A nanobody against an Anaerolineae conjugal transfer protein

The surface covered by this nanobody combines short strands, an acidic helix face and loops bearing prolines and basic side chains. It belongs to a conjugal transfer protein from an Anaerolineae bacterium, possibly a single domain of it. Nothing here has been measured: structures and binding effects alike are computed predictions.

Target: MYSTKCSSCSQPITLKTEEIREAVAEAEAQNFTHYQMPCPKCRRPVKIPVKLLKLKLPRQTSEPASEPGSESK

Starting nanobody: QVQLQESGGGLVQPGGSLRLSCAASGSVSSNGTMGWYRQTPGNQRELVATIFADGTTRYADSLKGRFTISRENAENTVYLQMNSLKPEDTAIYYCKYMAVDYHGELESYWGQGTQVTVSS

The predicted pose of the binder on its target:
């Protein structure tokens, strides 16, 4: 889960892990620095730095050379 | 619930044009985002274009200038105009609808896809 707010109207928005995974994959394939998604209030795109989305994903969710163990610190 | 109905796919010669349509029905918000993605065998589904409620668009860089996304807000319909088609544009094209629900969670819905084949 990742929670953010629309930069224009502060409307809270939550992304589930599946949505985060898809957003990062899209952004990496296109070399986007920010992911854009709808805001329920202000009709403008909400822009999220891809770096922040990556922090919510397990490391190396695909393979190979995955780190053993879970994502821990 | 949201249902998506794609249309407009088919067979076209290189250099030709096609226009894809996708109509969203059900619990559709005017603030939702609509877009097109495509997939070829053995590859991941890739972005083609996205259009937001305010008319803001985003395109895959490699398709810039040949494809144009547009929407008709009153009918919750998105279009993809594809010009100067090349054999490498052959793929299944999927419509996507994305909106934030009443719980504040982002939800995505996908169409069943429409085949576009560009062959000489």
């Amino acid at each position: 889960m990742y929670s953010t707010k629309c930069s224009s109207c502060s409307q809270p928005i939550t992304l589930k892990t599946e949505e985060i995974r898809e957003a990062v994959a899209e952004a990496e394939a296109q070399n986007f620095t920010h992911y854009q998604m709808p805001c329920p209030k202000c009709r403008r795109p909400v822009k999220i730095p891809v770096k922040l989305l990556k922090l919510k994903l397990p490391r190396q969710t695909s393979e190979p050379a995955s780190e053993p163990g879970s994502e821990s610190k | 619930q949201v249902q998506l109905q794609e249309s407009g796919g088919g067979l076209v010669q290189p250099g030709g044009s096609l226009r894809l349509s996708c109509a969203a029905s059900g619990s559709v918000s005017s603030n939702g985002t609509m877009g097109w993605y495509r997939q070829t065998p053995g590859n991941q589904r890739e972005l083609v274009a996205t259009i937001f409620a305010d008319g803001t668009t985003r395109y895959a860089d490699s398709l810039k200038g040949r494809f144009t996304i547009s929407r008709e807000n009153a009918e919750n319909t998105v279009y993809l105009q594809m010009n100067s088609l090349k054999p490498e544009d052959t793929a299944i094209y999927y419509c996507k609808y994305m909106a934030v629900d009443y719980h504040g969670e982002l939800e995505s819905y996908w169409g069943q896809g429409t085949q576009v084949t560009v062959s000489s």

Residues are numbered sequentially along each chain, without an antibody scheme. The binder's CDR1 and CDR2 loops lie over the target's Q36 to P45, while its CDR3 pairs backbones with the target's T14 and forms salt bridges to K16. Framework residues Y37 and L47 meet the target helix at E26. Each mutant is made from the running best, initially this design, and compared with it.

The first mutant swaps S to V at position 30, G to S at 32, T to I at 56 and Y to Q at 59, and ranks far lower. Binder I56 still rests on the target's P45, but the faint touches from positions 32 and 59 fade, and framework D61 loses its backbone hydrogen bond to the target's Q30.

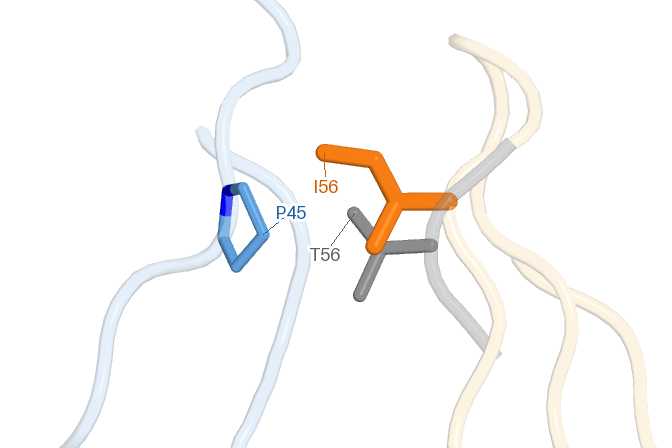
T to I at position 56 beside target P45, with the old side chain gray, the new one orange and target residues blue. Here and below, any dashes link polar atoms that lie close in one sampled model; some don't hold up in repeat predictions, and the text doesn't count them.

Swapping D to N at position 54 and Y to E at 59 brings a large predicted loss. Binder N54 preserves the backbone pairing with the target's R43. Framework L47 and D61, however, both release the target's Q30, perhaps disturbed by the nearby change at 59.

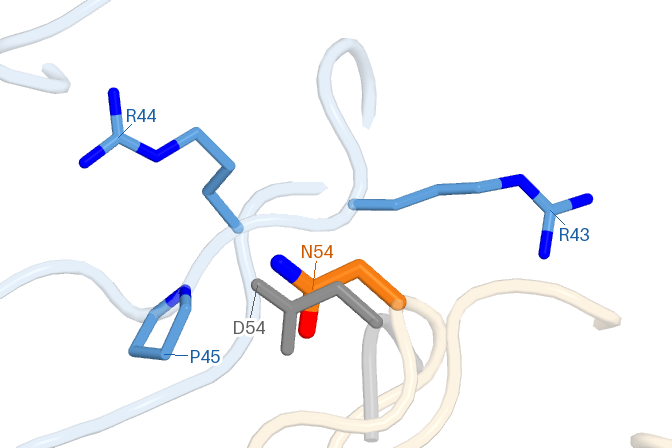
D to N at position 54, with target R43, R44 and P45.

With T to I at position 33, A to M at 99, E to I at 105 and E to S at 107, the modelled interface deteriorates sharply. Both glutamates had paired with the target's K16, and T33 had lain against its P38. The mutant has no reliable placement, so the cause stays open.

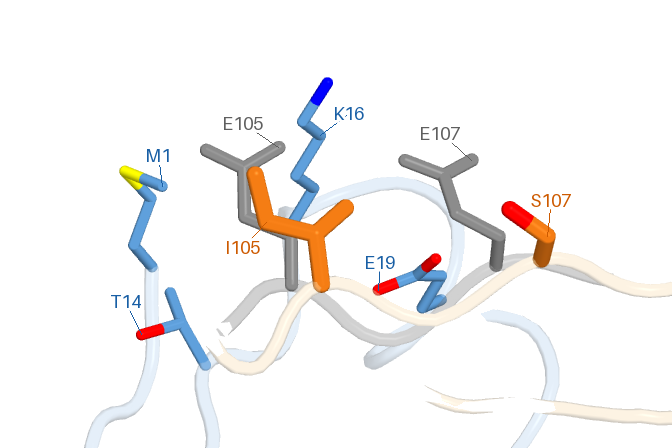
E to I at position 105 and E to S at 107, near target T14, K16 and E19.

F to P at position 52 with V to S at 100 ranks far lower, and its binding geometry is uncertain. Binder F52 had covered the target's Q36, M37 and P45, and V100 its I13 and P40. Shrinking both plausibly removes too much nonpolar surface.

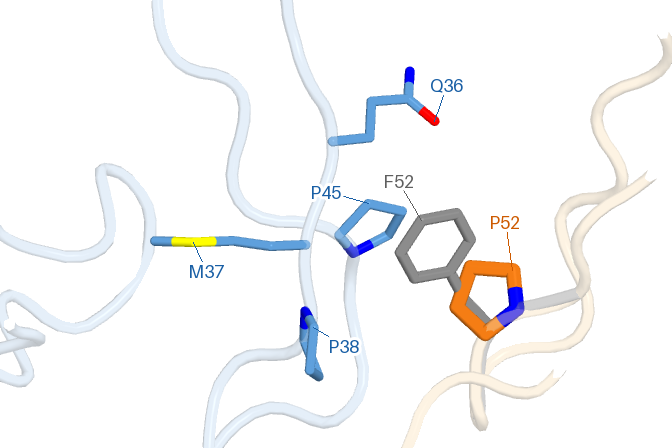
F to P at position 52, laid onto the earlier pose, with target Q36, M37, P38 and P45.

A large predicted loss follows F to V at position 52 and S to T at 108. Valine reaches the target's P45 but falls short of Q36 and M37. In CDR3, T108 fails to keep serine's hydrogen bond to the target's E19.

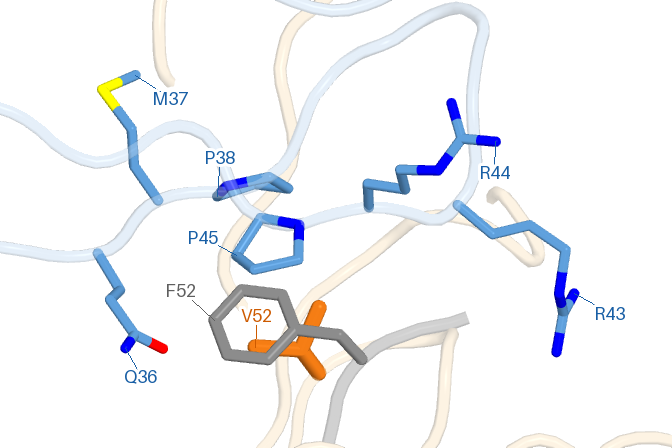
F to V at position 52, with target Q36, M37 and P45.

The mutant with S to T at position 30 and R to Y at 58 ranks far lower. Binder R58 had lain along the target's F32 and Q36 and hydrogen-bonded to the H34 backbone. A rigid ring may be unable to copy that reach, though no dependable pose emerges to show it.

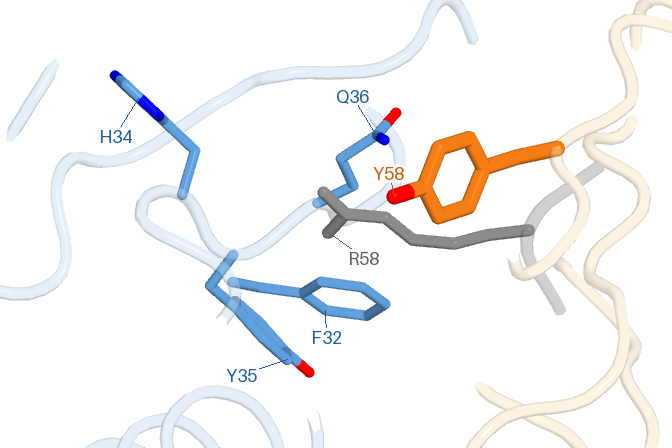
R to Y at position 58, with target F32, H34 and Q36.

Swapping T to Q at position 33, A to S at 53, T to S at 56 and R to Q at 58 makes the modelled interface deteriorate. Binder S53 adds a hydrogen bond to the target's R43 backbone, but the shorter Q58 retains only F32. Binder L106 also loses its backbone pairing with the target's T14.

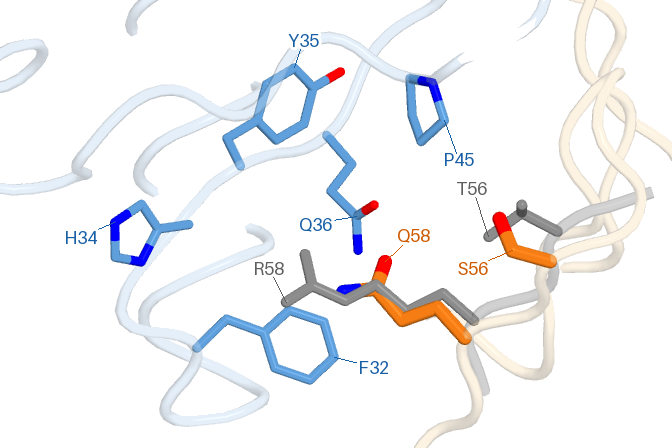
R to Q at position 58 and T to S at 56, with target F32, H34, Q36 and P45.

Y to N at position 59 with Y to H at 102 ranks higher and becomes the running best. Position 59 only grazes the target's F32 before and after, and 102 has no persistent contact, so the contacts do not explain the gain.

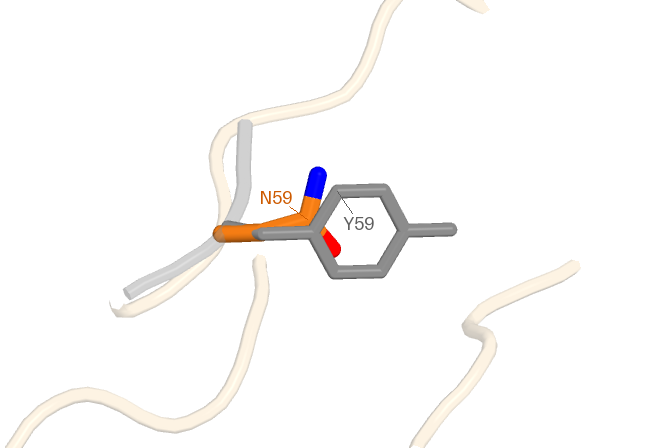
Y to N at position 59, with no target residue close enough to draw.

A to D at position 53 with L to M at 106 gives a large predicted loss and no trustworthy pose. Binder A53 had sat against the target's R43, and L106 against L15, M37 and P38. Either close fit could be sensitive to side-chain shape.

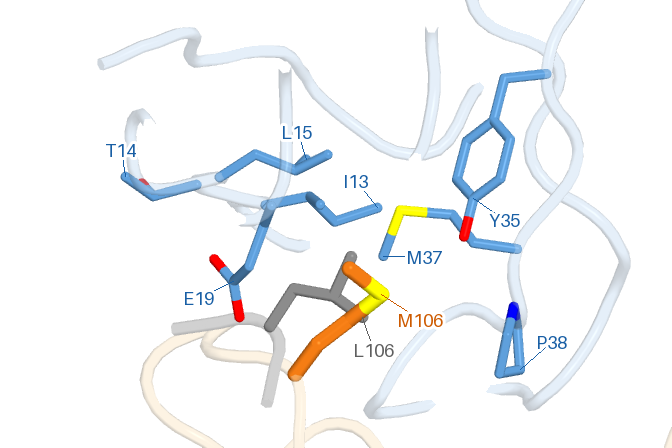
L to M at position 106, with target T14, L15, M37 and P38.

With E to I at position 105 and E to R at 107, the modelled interface improves, and both swaps are carried forward. The salt bridges to the target's K16 disappear: I105 now packs against that lysine, and R107 brings a like charge near it. Exposed salt bridges often contribute little because water competes for the charges, but the gain itself has no clear explanation in these contacts.

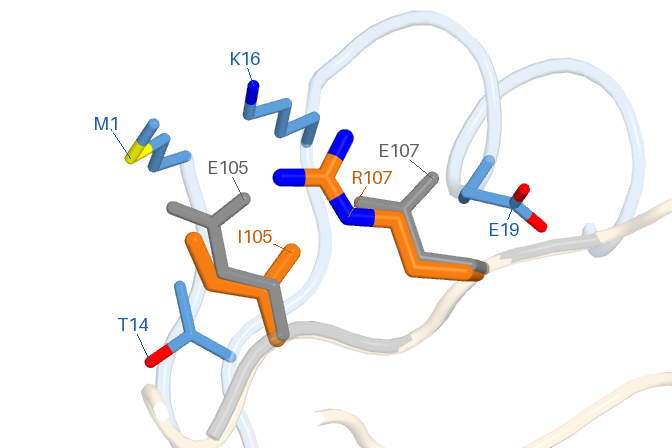
E to I at position 105 and E to R at 107, near target T14, K16 and E19.

The mutant carrying G to L at position 32, F to L at 52, A to G at 53 and N to Y at 59 ranks far lower. Binder L52 keeps the ring's partners, but G53 gives up alanine's packing and backbone hydrogen bond with the target's R43. Binder L106 also leaves the target's P38.

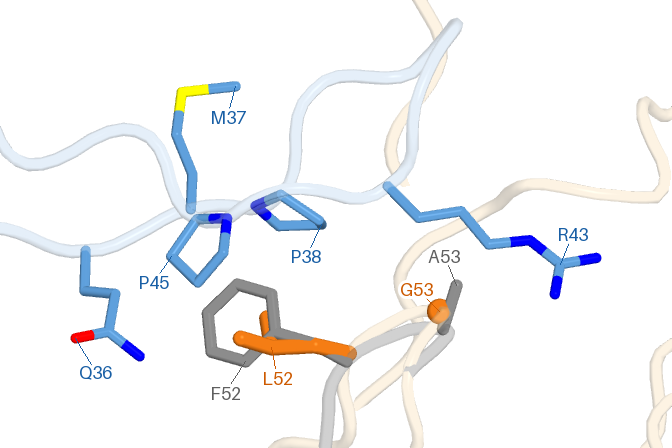
F to L at position 52 and A to G at 53, with target Q36, M37, P38, R43 and P45.

Swapping A to V at position 53 and G to T at 104 produces a large predicted loss. Binder T104 keeps the pairing with the target's T14 and adds contact with P12. Positions 53 and 54, however, lose their backbone hydrogen bonds to the target's R43, suggesting that branched valine fits this turn poorly.

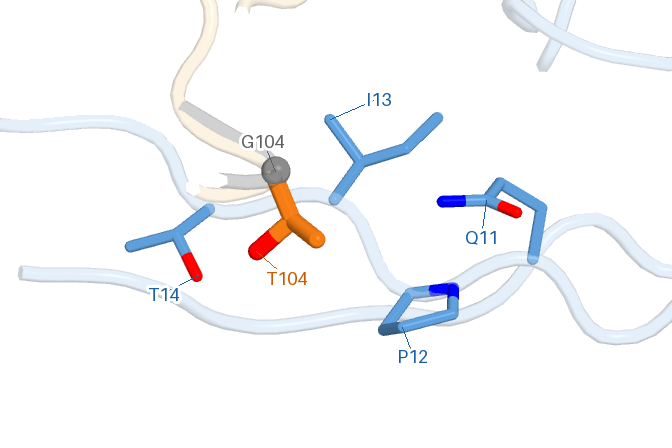
G to T at position 104, with target P12, I13 and T14.

S to G at position 30, D to E at 54, T to L at 56 and V to F at 100 together rank far lower. Binder F100 extends its contacts to the target's L15 and M37, but the nanobody shifts. Its E54 scarcely reaches the target's R43, and N31 loses hydrogen bonds to the P40 and K41 backbone.

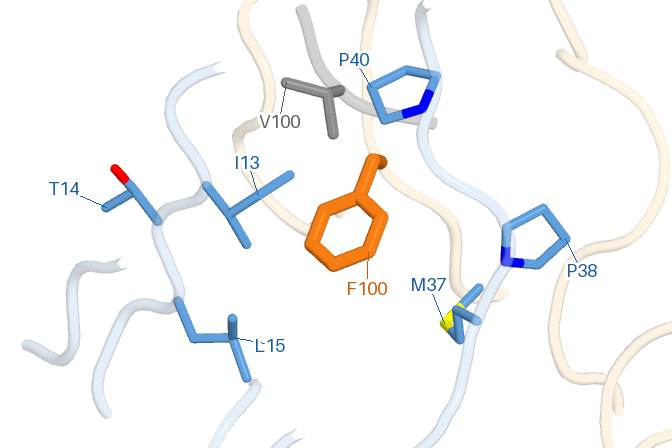
V to F at position 100, with target I13, L15, M37 and P40.

The modelled interface deteriorates severely with F to L at position 52, A to Y at 53, R to V at 58 and K to R at 96. Binder R96 gains a salt bridge to the target's E19 in a displaced pose. Meanwhile Y53 has no lasting partner, and both position 58 and framework L47 leave the target's F32.

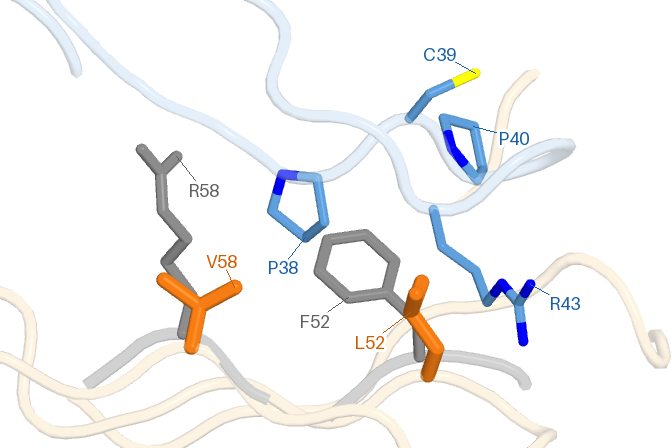
F to L at position 52 and R to V at 58, with the old binder laid onto the new pose near target P38, P40 and R43.

T to L at position 33 with D to Q at 54 ranks lower. Leucine maintains contact with the target's P38. Glutamine still lies against the target's R43 and R44 but lacks the backbone pairing, and framework L47 slips off the target's E26.

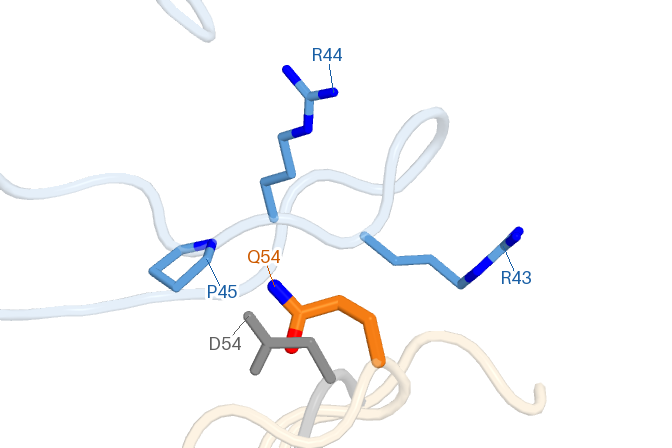
D to Q at position 54, with target R43, R44 and P45.

A predicted gain comes from S to R at position 30, T to W at 33, T to S at 56 and A to W at 99, making this mutant the running best. Binder W33 spans the target's M37 as well as P38, a nonpolar patch suited to a broad ring. The pose shifts, and the target's C-terminal tail joins in: W99 meets E71, and framework R45 meets A65 and S66. These additions apparently outweigh the lost hydrogen bonds from binder N31. Neither R30 nor S56 holds a steady contact, though no swap is tested alone.

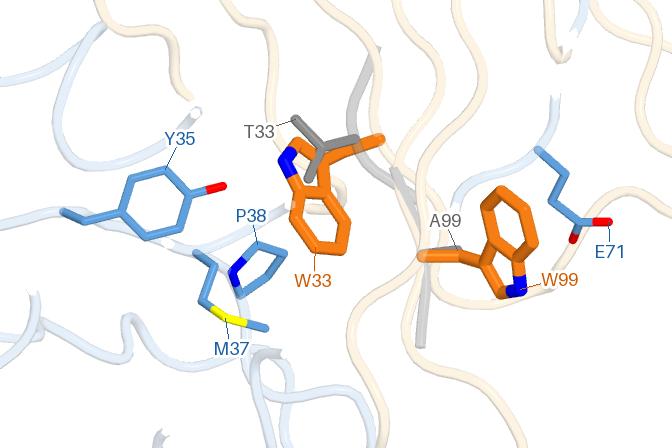
T to W at position 33 and A to W at 99, with the old binder laid onto the new pose near target M37, P38 and E71.

The mutant with G to A at position 32, W to N at 33, N to Y at 59 and R to A at 107 ranks far lower. Binder N33 no longer reaches the target's M37. In the running best, R107 forms a salt bridge with the target's E71 and a hydrogen bond to the S72 backbone. Alanine makes neither, and framework R45 releases the tail as the pose moves.

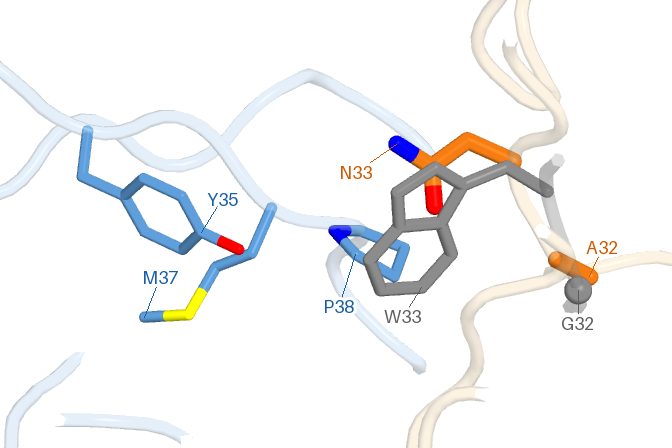
W to N at position 33 and G to A at 32, with target Y35, M37 and P38.

W to A at position 33, N to Y at 59, W to E at 99 and R to Y at 107 yield a predicted loss. Positions 99 and 107 both abandon the target's E71, which a glutamate would tend to repel. The pose shifts and binder N31 regains its hydrogen bonds, seemingly too little to compensate.

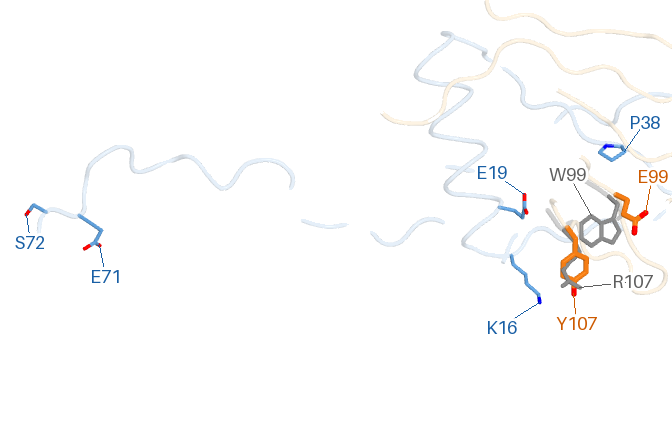
R to Y at position 107 and W to E at 99, with target K16, E19, P38, E71 and S72.

Swapping R to A at position 107 and Y to Q at 109 makes the modelled interface deteriorate. The salt bridge to the target's E71 goes, as does tyrosine's packing along G69 to E71. Framework R45 again loses the tail although both tryptophans remain, suggesting that R107, Y109 or both help hold it.

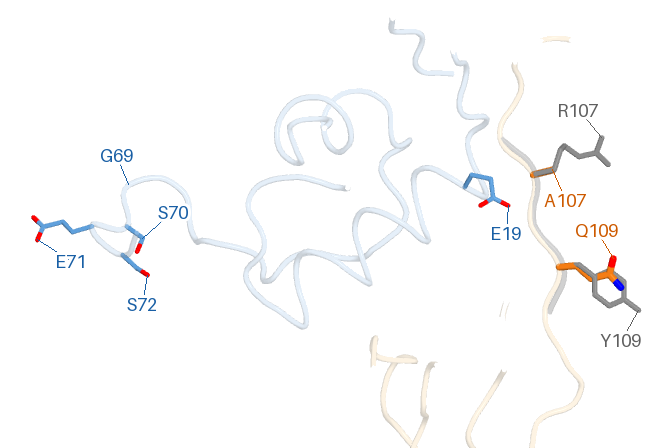
R to A at position 107 and Y to Q at 109, with target G69, S70, E71 and S72.

The overall best carries R30, W33, S56, N59, W99, H102, I105 and R107. It ranks far higher than the start, with a confidently predicted interface.

Final nanobody: QVQLQESGGGLVQPGGSLRLSCAASGSVSRNGWMGWYRQTPGNQRELVATIFADGSTRNADSLKGRFTISRENAENTVYLQMNSLKPEDTAIYYCKYMWVDHHGILRSYWGQGTQVTVSS

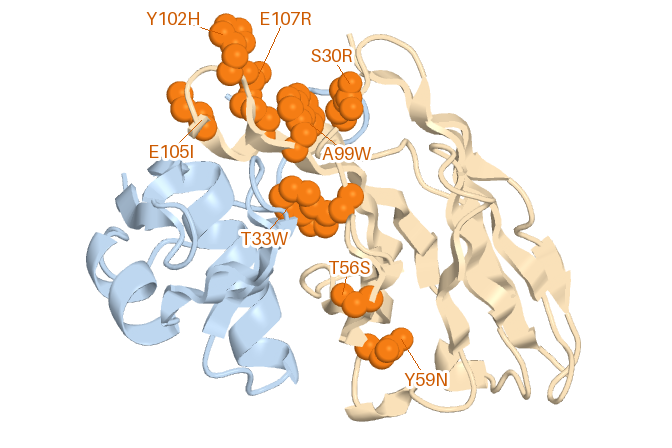
The final complex, with the target pale blue, the binder pale orange and side chains that differ from the start as orange spheres.

The predictions favor nonpolar cover for the target's L15 and Q36 to P40, supplied by binder W33, F52, V100 and L106. They favor a small alanine at 53 beside the target's R43, a long arginine at 58 against F32, and backbone pairing from 104 and 106 to T14. Binder Y37, L47, K96, S108 and W110 supply packing and polar partners for the acidic helix. The target's tail is best accommodated by aromatic side chains at 99 and 109 and arginines at 45 and 107, though such a tail may be mobile in solution.

Salt bridges to the target's K16 appear dispensable. The predictions disfavor shrinking binder F52, replacing A53, D54 or R58, and removing the partners of the target's E71. Because every mutant combines swaps, these preferences are inferences about groups of changes.